The target was 3-hydroxyanthranilic acid dioxygenase from Haploplasma.

Target sequence: MKLIETYEYNNEGYLKLFSYKEWRIAMLNYIDELDINNINHVEAHQETDEVFVLLEGKCQMILYCSERSEFEIVNLEKNKIYNIPSGVYHNHTLSNDAKVLIVEQENTDSLNSIRKYFTTEEKQKLYEIWRIKNEV

Starting nanobody, numbered sequentially rather than by an antibody scheme: EVQLVESGGGLVQPGGSLRLSCAASDYLSNINVMGWYRQAPGKGREFVAAINNKGRIRYADSVKGRFTISRDNSKNTVYLQMNSLRAEDTAVYYCAADLPDSPHQEYWGQGTQVTVSS

Predicted structure:
Amino acid sequence: MKLIETYEYNNEGYLKLFSYKEWRIAMLNYIDELDINNINHVEAHQETDEVFVLLEGKCQMILYCSERSEFEIVNLEKNKIYNIPSGVYHNHTLSNDAKVLIVEQENTDSLNSIRKYFTTEEKQKLYEIWRIKNEV
Amino acid sequence: EVQLVESGGGLVQPGGSLRLSCAASDYLSNINVMGWYRQAPGKGREFVAAINNKGRIRYADSVKGRFTISRDNSKNTVYLQMNSLRAEDTAVYYCAADLPDSPHQEYWGQGTQVTVSS
Repeated sequence: MKLIETYEYNNEGYLKLFSYKEWRIAMLNYIDELDINNINHVEAHQETDEVFVLLEGKCQMILYCSERSEFEIVNLEKNKIYNIPSGVYHNHTLSNDAKVLIVEQENTDSLNSIRKYFTTEEKQKLYEIWRIKNEV
Repeated sequence: EVQLVESGGGLVQPGGSLRLSCAASDYLSNINVMGWYRQAPGKGREFVAAINNKGRIRYADSVKGRFTISRDNSKNTVYLQMNSLRAEDTAVYYCAADLPDSPHQEYWGQGTQVTVSS
């Protein structure tokens, strides 16, 4: 038995690495669905907070306030821990080289999450905010 | 690669019933959640019902008591029994699935039209 377990993931998308009791640790890498032009929804988890830690590359967190119908984009910084509280609509867009550590409740899936898919107008609003955020 | 094939859509009068089915073509995939979304013309895609591989179920409030979702895990097939259909149920119904370790990779069917018309 090893005294320390080591996990890594270098393929595309999300992979659960391991879980302990109620929590799981996952890696999120780039996949085409996370390119800004392919983001078509936000999601709120009803039974967990979701922690994000940027390990490599770039990750932009997309937040949506349903009461005001407004988006906010937060650029994640390395060496910071970001917690998305339960019930907050979010998504993310990643650079091709991004690696993001995720912590959330083990039983989290689309059954205990609510997705809000964008209208054409909402997608245009998101893209405009994203474009401004990414201007030099 | 998961492919989803819906069937069972059609035209029905208000108060009628339809049964939709959706089979996954990749028989070796460990599919966690299977479910249904719908999209009416000019509206966003909305959640209808979902069931996971352990039999837990969620319904949209608009369909509770009228629709029943069920699943045959041995066939990777999900069913939606739609009773007491109303005009507002008219939409293209899409089957959706996700894998336990890939929640950002959704698989969708091509959709099946349900039309409730009097």

Every structure and every effect on binding described here came from computation, not from experiment.

## Round 1: Position 58

R58K, in the binder's CDR2, left predicted binding essentially unchanged. Arg58 had rested against the target's Leu111 and hydrogen-bonded to the backbone of its Ser110, Leu111 and Ser113. Lysine kept the packing and the bond to Ser113. A long side chain with a positive tip, suited to backbone carbonyls, seemed to be enough. The starting design remained the parent.

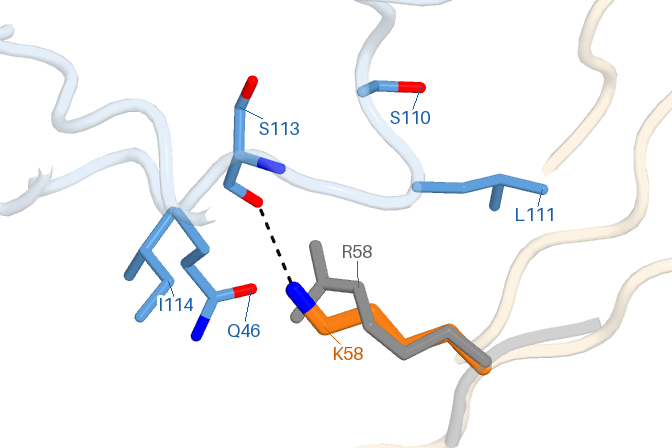
R58K near target Ser110, Leu111 and Ser113, with the old side chain gray, the new one orange and target residues blue. Here and below, any dashes link polar atoms that lie close in one sampled model; the discussion ignores those that don't recur across predictions.

## Round 2: Positions 32 and 58

N32D+R58I was expected to reduce affinity sharply. The binder's Asn32, in CDR1, had hydrogen-bonded to target Asp109, and an aspartate there might repel that acid. Isoleucine, meanwhile, cannot donate the hydrogen bonds that Arg58 had made. No reliable pose emerged, so these explanations remained conjecture, and neither edit could be singled out. Both were dropped.

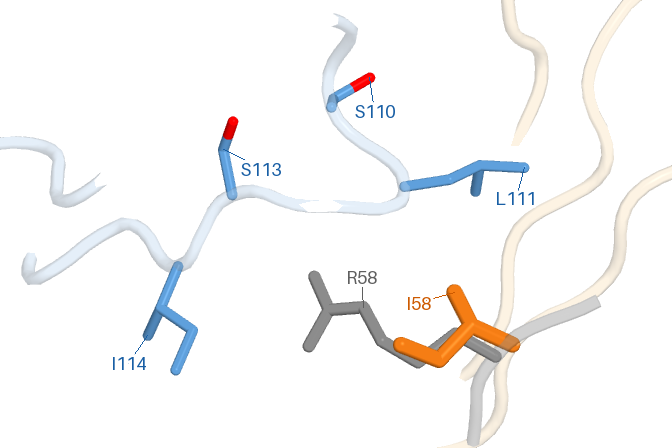
R58I beside target Ser110, Leu111, Ser113 and Ile114.

## Round 3: Position 103

P103I, in CDR3, was predicted to be harmful. The binder's Pro103 had lain against target Tyr14, with its backbone hydrogen-bonded to target Arg115. Isoleucine is also nonpolar, but it lacks the ring that restricts proline's backbone, so the loop may have lost a useful shape. The variant could not be placed on the target with confidence, and proline stayed.

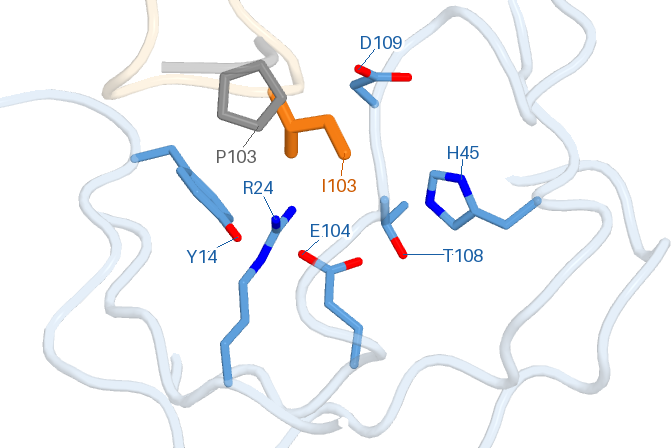
P103I with target Tyr14, Arg24, Glu104 and Asp109.

## Round 4: Positions 32 and 58

With N32K+R58E, predicted binding was greatly reduced. A lysine near target Asp109 might look attractive, but the binder's Arg58 simultaneously became an acid, a poor partner for the backbone carbonyls of the target loop around Leu111. The modelled complex was too uncertain to reveal new contacts or the share of each edit, and the parent was kept.

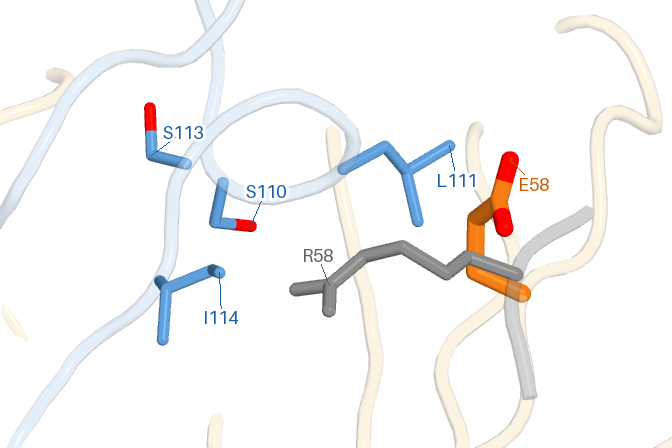
R58E next to target Ser110, Leu111 and Ser113.

## Round 5: Position 56

R56Y was predicted to be harmless, though it brought no clear gain. The binder's Arg56, in CDR2, had only grazed target Asn107 and Leu111, and tyrosine merely brushed Leu111. With so little contact, exchanging a charge for an aromatic ring apparently mattered little. The edit was not carried forward.

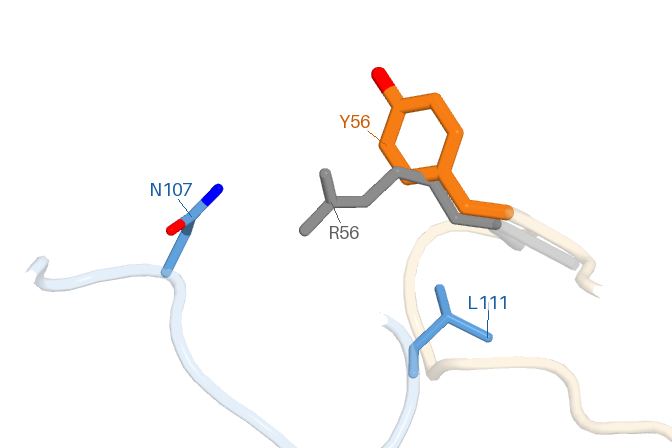
R56Y with target Asn107 and Leu111.

## Round 6: Position 106

Predicted binding was improved by E106L, in CDR3. The binder's Glu106 had packed against target Arg115, formed a salt bridge with it and hydrogen-bonded to target Tyr117. Leucine kept only the packing, while the binder's Asp98 gained a hydrogen bond to the backbone of target Ser110.

Why might giving up a salt bridge help? Charged groups pay a price for shedding water, and arginine's hydrocarbon stem can be a good partner for a nonpolar side chain. That trade may have favored leucine. This variant became the parent.

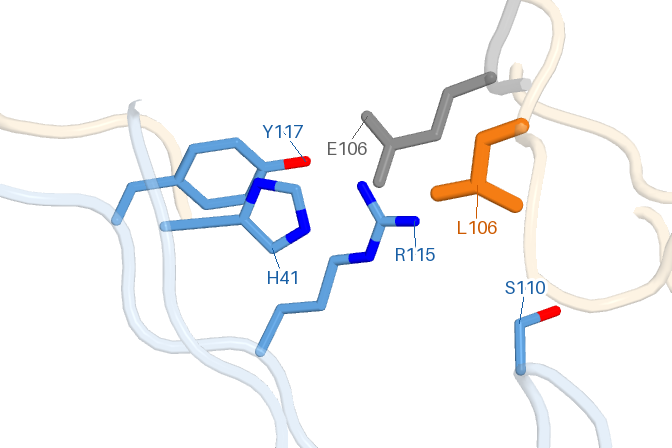
E106L with target Ser110, Arg115 and Tyr117.

## Round 7: Positions 102 and 106

S102Y+L106Q, both in CDR3, was expected to reduce affinity. The binder's Ser102 had scarcely reached target Tyr14, whereas tyrosine packed against both Tyr14 and Leu15. Glutamine at binder position 106 stayed against target Arg115 and added hydrogen bonds to it and to Tyr117. These extra contacts did not explain the decline. It was consistent with a nonpolar preference at 106, but the tyrosine could equally have been responsible. Neither edit was kept.

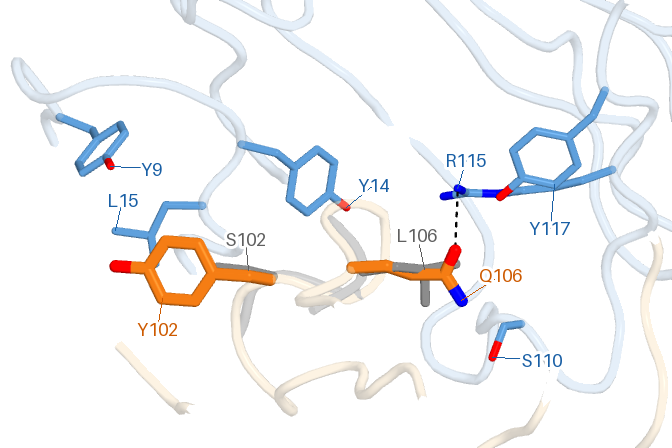
S102Y+L106Q with target Tyr14, Leu15, Arg115 and Tyr117.

## Round 8: Positions 98 and 101

D98E+D101S, also in CDR3, reduced predicted binding. Glutamate preserved the hydrogen bonds from binder position 98 to target Ser110 and added packing against Asp109 and Ser110. The binder's Asp101 had made a backbone-to-backbone hydrogen bond with target Lys16, but serine only skimmed target Tyr14 and Leu15.

Other contacts vanished too: binder Val33 with target Leu111, binder Pro103 with target Asp109, and binder Gln105 with the backbone of target Tyr14. Such scattered losses suggested that the loop had shifted. The parent stood.

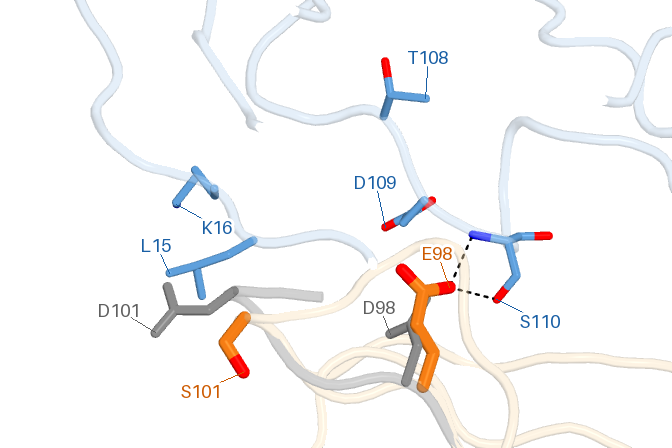
D98E+D101S with target Leu15, Lys16, Asp109 and Ser110.

## Round 9: Position 51

I51K, in CDR2, was predicted to be helpful. Both the binder's original isoleucine and the new lysine made only glancing contact with target Leu111, so the contacts offered no explanation. An indirect effect on the shape or charge of CDR2 was possible. Lys51 joined Leu106 in the parent.

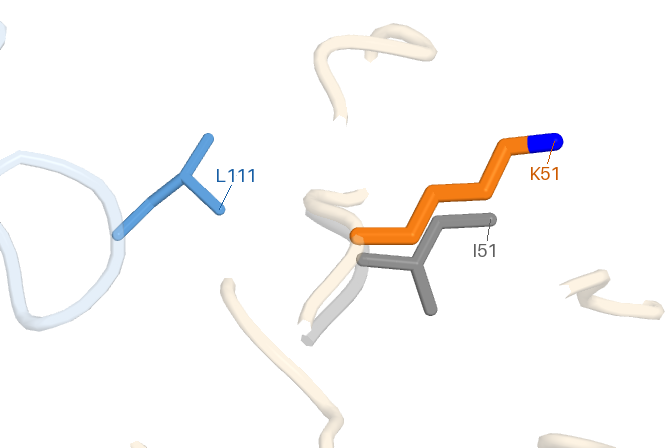
I51K near target Leu111.

## Round 10: Positions 52 and 102

N52R+S102R was expected to enhance affinity. In CDR2, the binder's Asn52 had simply packed against target Leu111. Arginine retained that contact, formed a salt bridge with target Asp109 and hydrogen-bonded to the backbone of target Asn107. In CDR3, the binder's Ser102 had hardly met target Tyr14, whereas arginine bonded to that residue's backbone and to target Tyr9, and lay against Leu15. Binder Asp101 also gained packing with target Leu15, as did binder His104 with target Glu104.

Both sites appeared to suit arginine, whose stem can cover a leucine while its tip reaches polar partners. The credit could not be divided, and both edits entered the parent.

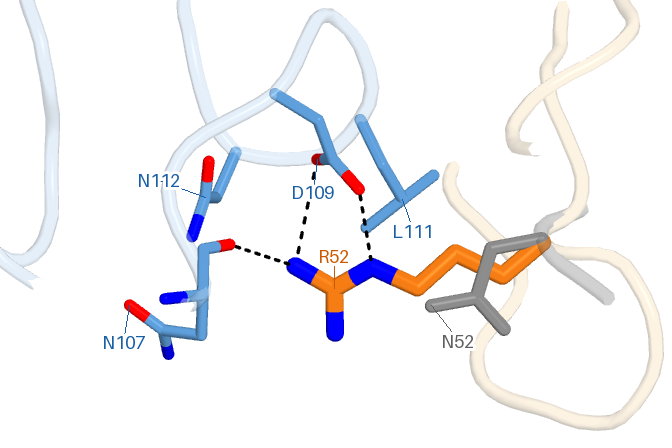
N52R with target Asn107, Asp109 and Leu111.

## Round 11: Positions 29 and 98

Predicted binding was about the same after S29F+D98E. Neither serine nor phenylalanine at binder position 29, in CDR1, touched the target consistently. Glu98 kept the aspartate's hydrogen bonds to target Ser110 and added packing against target Asp109. The binder's Arg58 picked up a bond to the Ser110 backbone, and its Pro103 traded target Asp109 for Arg24. This looked like rearrangement without net benefit, and the parent was retained.

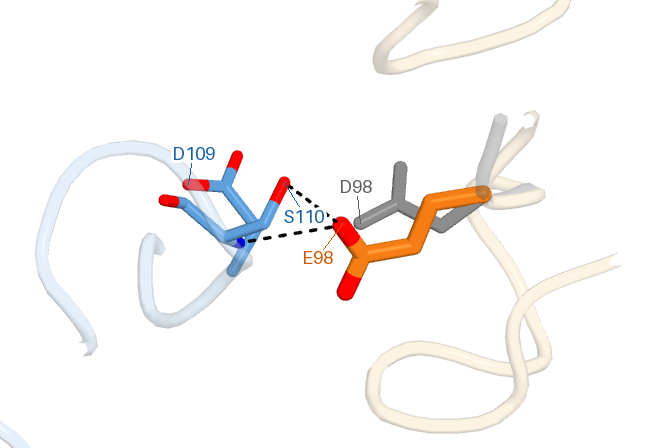
D98E beside target Asp109 and Ser110.

## Round 12: Position 98

D98E alone was predicted to be harmless. It reproduced the previous round's contact changes, including the preserved bonds to target Ser110, so S29F had apparently contributed little. Either acid seemed able to serve here. That pointed toward D101S as the liability in round 8, although the parent had changed since then. Asp98 stayed.

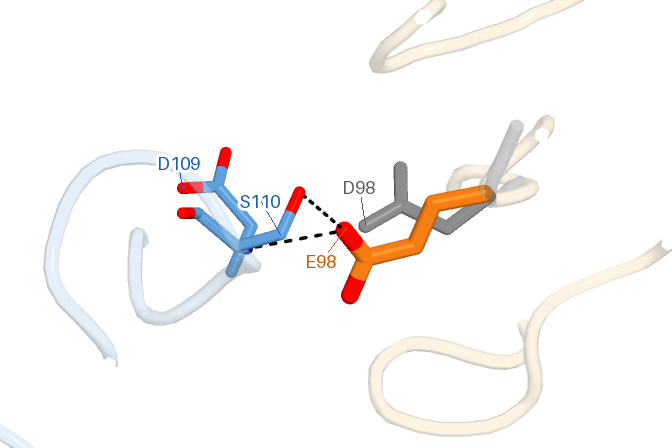
D98E with target Asp109 and Ser110.

## Round 13: Positions 57 and 58

I57L+R58L, in CDR2, was predicted to be very harmful. Binder position 57 remained at the fringe of target Leu111. Leu58 still packed against Leu111 but lost the arginine's hydrogen bonds to the backbone of target Leu111 and Ser113. The binder's Asp98 also lost its bonds to target Ser110.

Since lysine had been tolerated at 58, the missing positive donor was the likeliest cause, though I57L was not tested separately. Both edits were discarded.

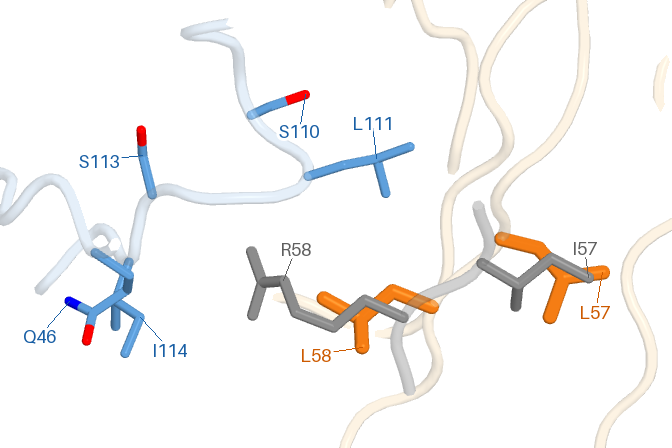
I57L+R58L with target Ser110, Leu111 and Ser113.

## Round 14: Position 103

P103K greatly reduced predicted binding. The binder's Pro103 had packed against target Tyr14 and Asp109. Lysine kept the Tyr14 contact, hydrogen-bonded to target His45 and formed salt bridges with target Glu50 and Glu104. However, binder His104 lost its packing and hydrogen bond with that same Glu104, and binder Asp101 parted from target Leu15.

Since isoleucine had also fared worse here, proline probably held the loop in a shape that served its neighbors. The parent was kept.

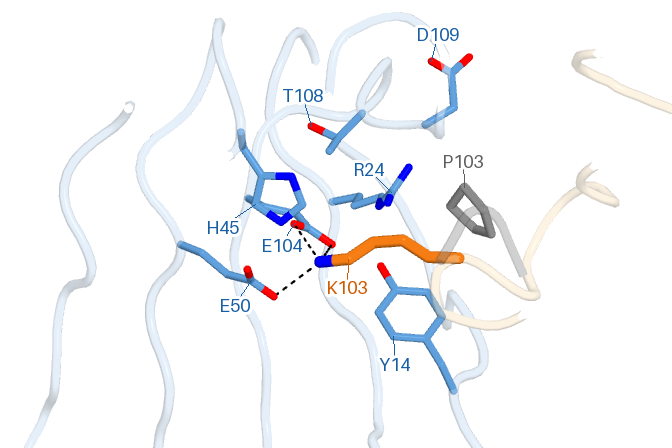
P103K among target Tyr14, His45, Glu50 and Glu104.

## Round 15: Position 32

N32F was expected to reduce affinity substantially. The binder's Asn32 had hydrogen-bonded to target Asp109, whereas phenylalanine could only press against it. Covering a carboxylate with a nonpolar ring while removing its partner was probably costly. Asn32 was retained.

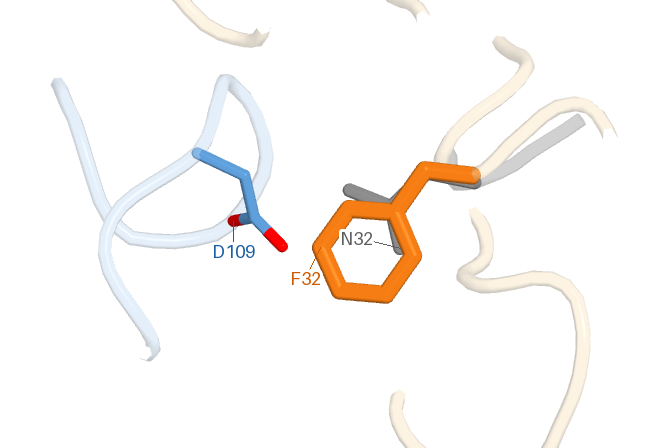
N32F against target Asp109.

## What the predictions favor

The best design was the parent formed in round 10, carrying I51K+N52R+S102R+E106L. Its predicted binding was greatly improved over the start, and its interface was modelled with confidence.

Final sequence: EVQLVESGGGLVQPGGSLRLSCAASDYLSNINVMGWYRQAPGKGREFVAAKRNKGRIRYADSVKGRFTISRDNSKNTVYLQMNSLRAEDTAVYYCAADLPDRPHQLYWGQGTQVTVSS

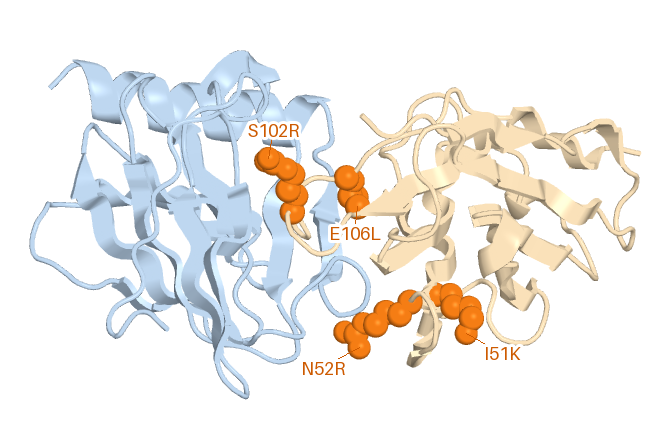
The final complex, with the target pale blue, the binder pale orange and side chains differing from the start as orange spheres.

At the target loop from Asn107 to Ser113, the predictions favored hydrogen-bonding partners combined with packing around Leu111. On the binder, that meant Asn32 facing target Asp109, arginine or lysine at 58 for the loop's backbone, and an acid at 98 for target Ser110. Lys51 helped for reasons the contacts did not reveal. The binder's Arg52 and Arg102 were favored as a pair, reaching target Asp109 and the Tyr9, Tyr14 and Leu15 patch, respectively.

In CDR3, the predictions favored keeping Pro103 and probably Asp101, with leucine rather than glutamate at 106 against target Arg115. Binder His104 and Gln105 lay against target Tyr14, and framework Tyr37, Arg45 and Trp108 against target Tyr117, but none of these was varied.

The changes to avoid were an aromatic ring at binder position 32, replacement of Pro103 and, judging from combined edits, nonpolar or acidic residues at 58. New contacts, even salt bridges, were not favored when they cost neighboring residues their hold on the target.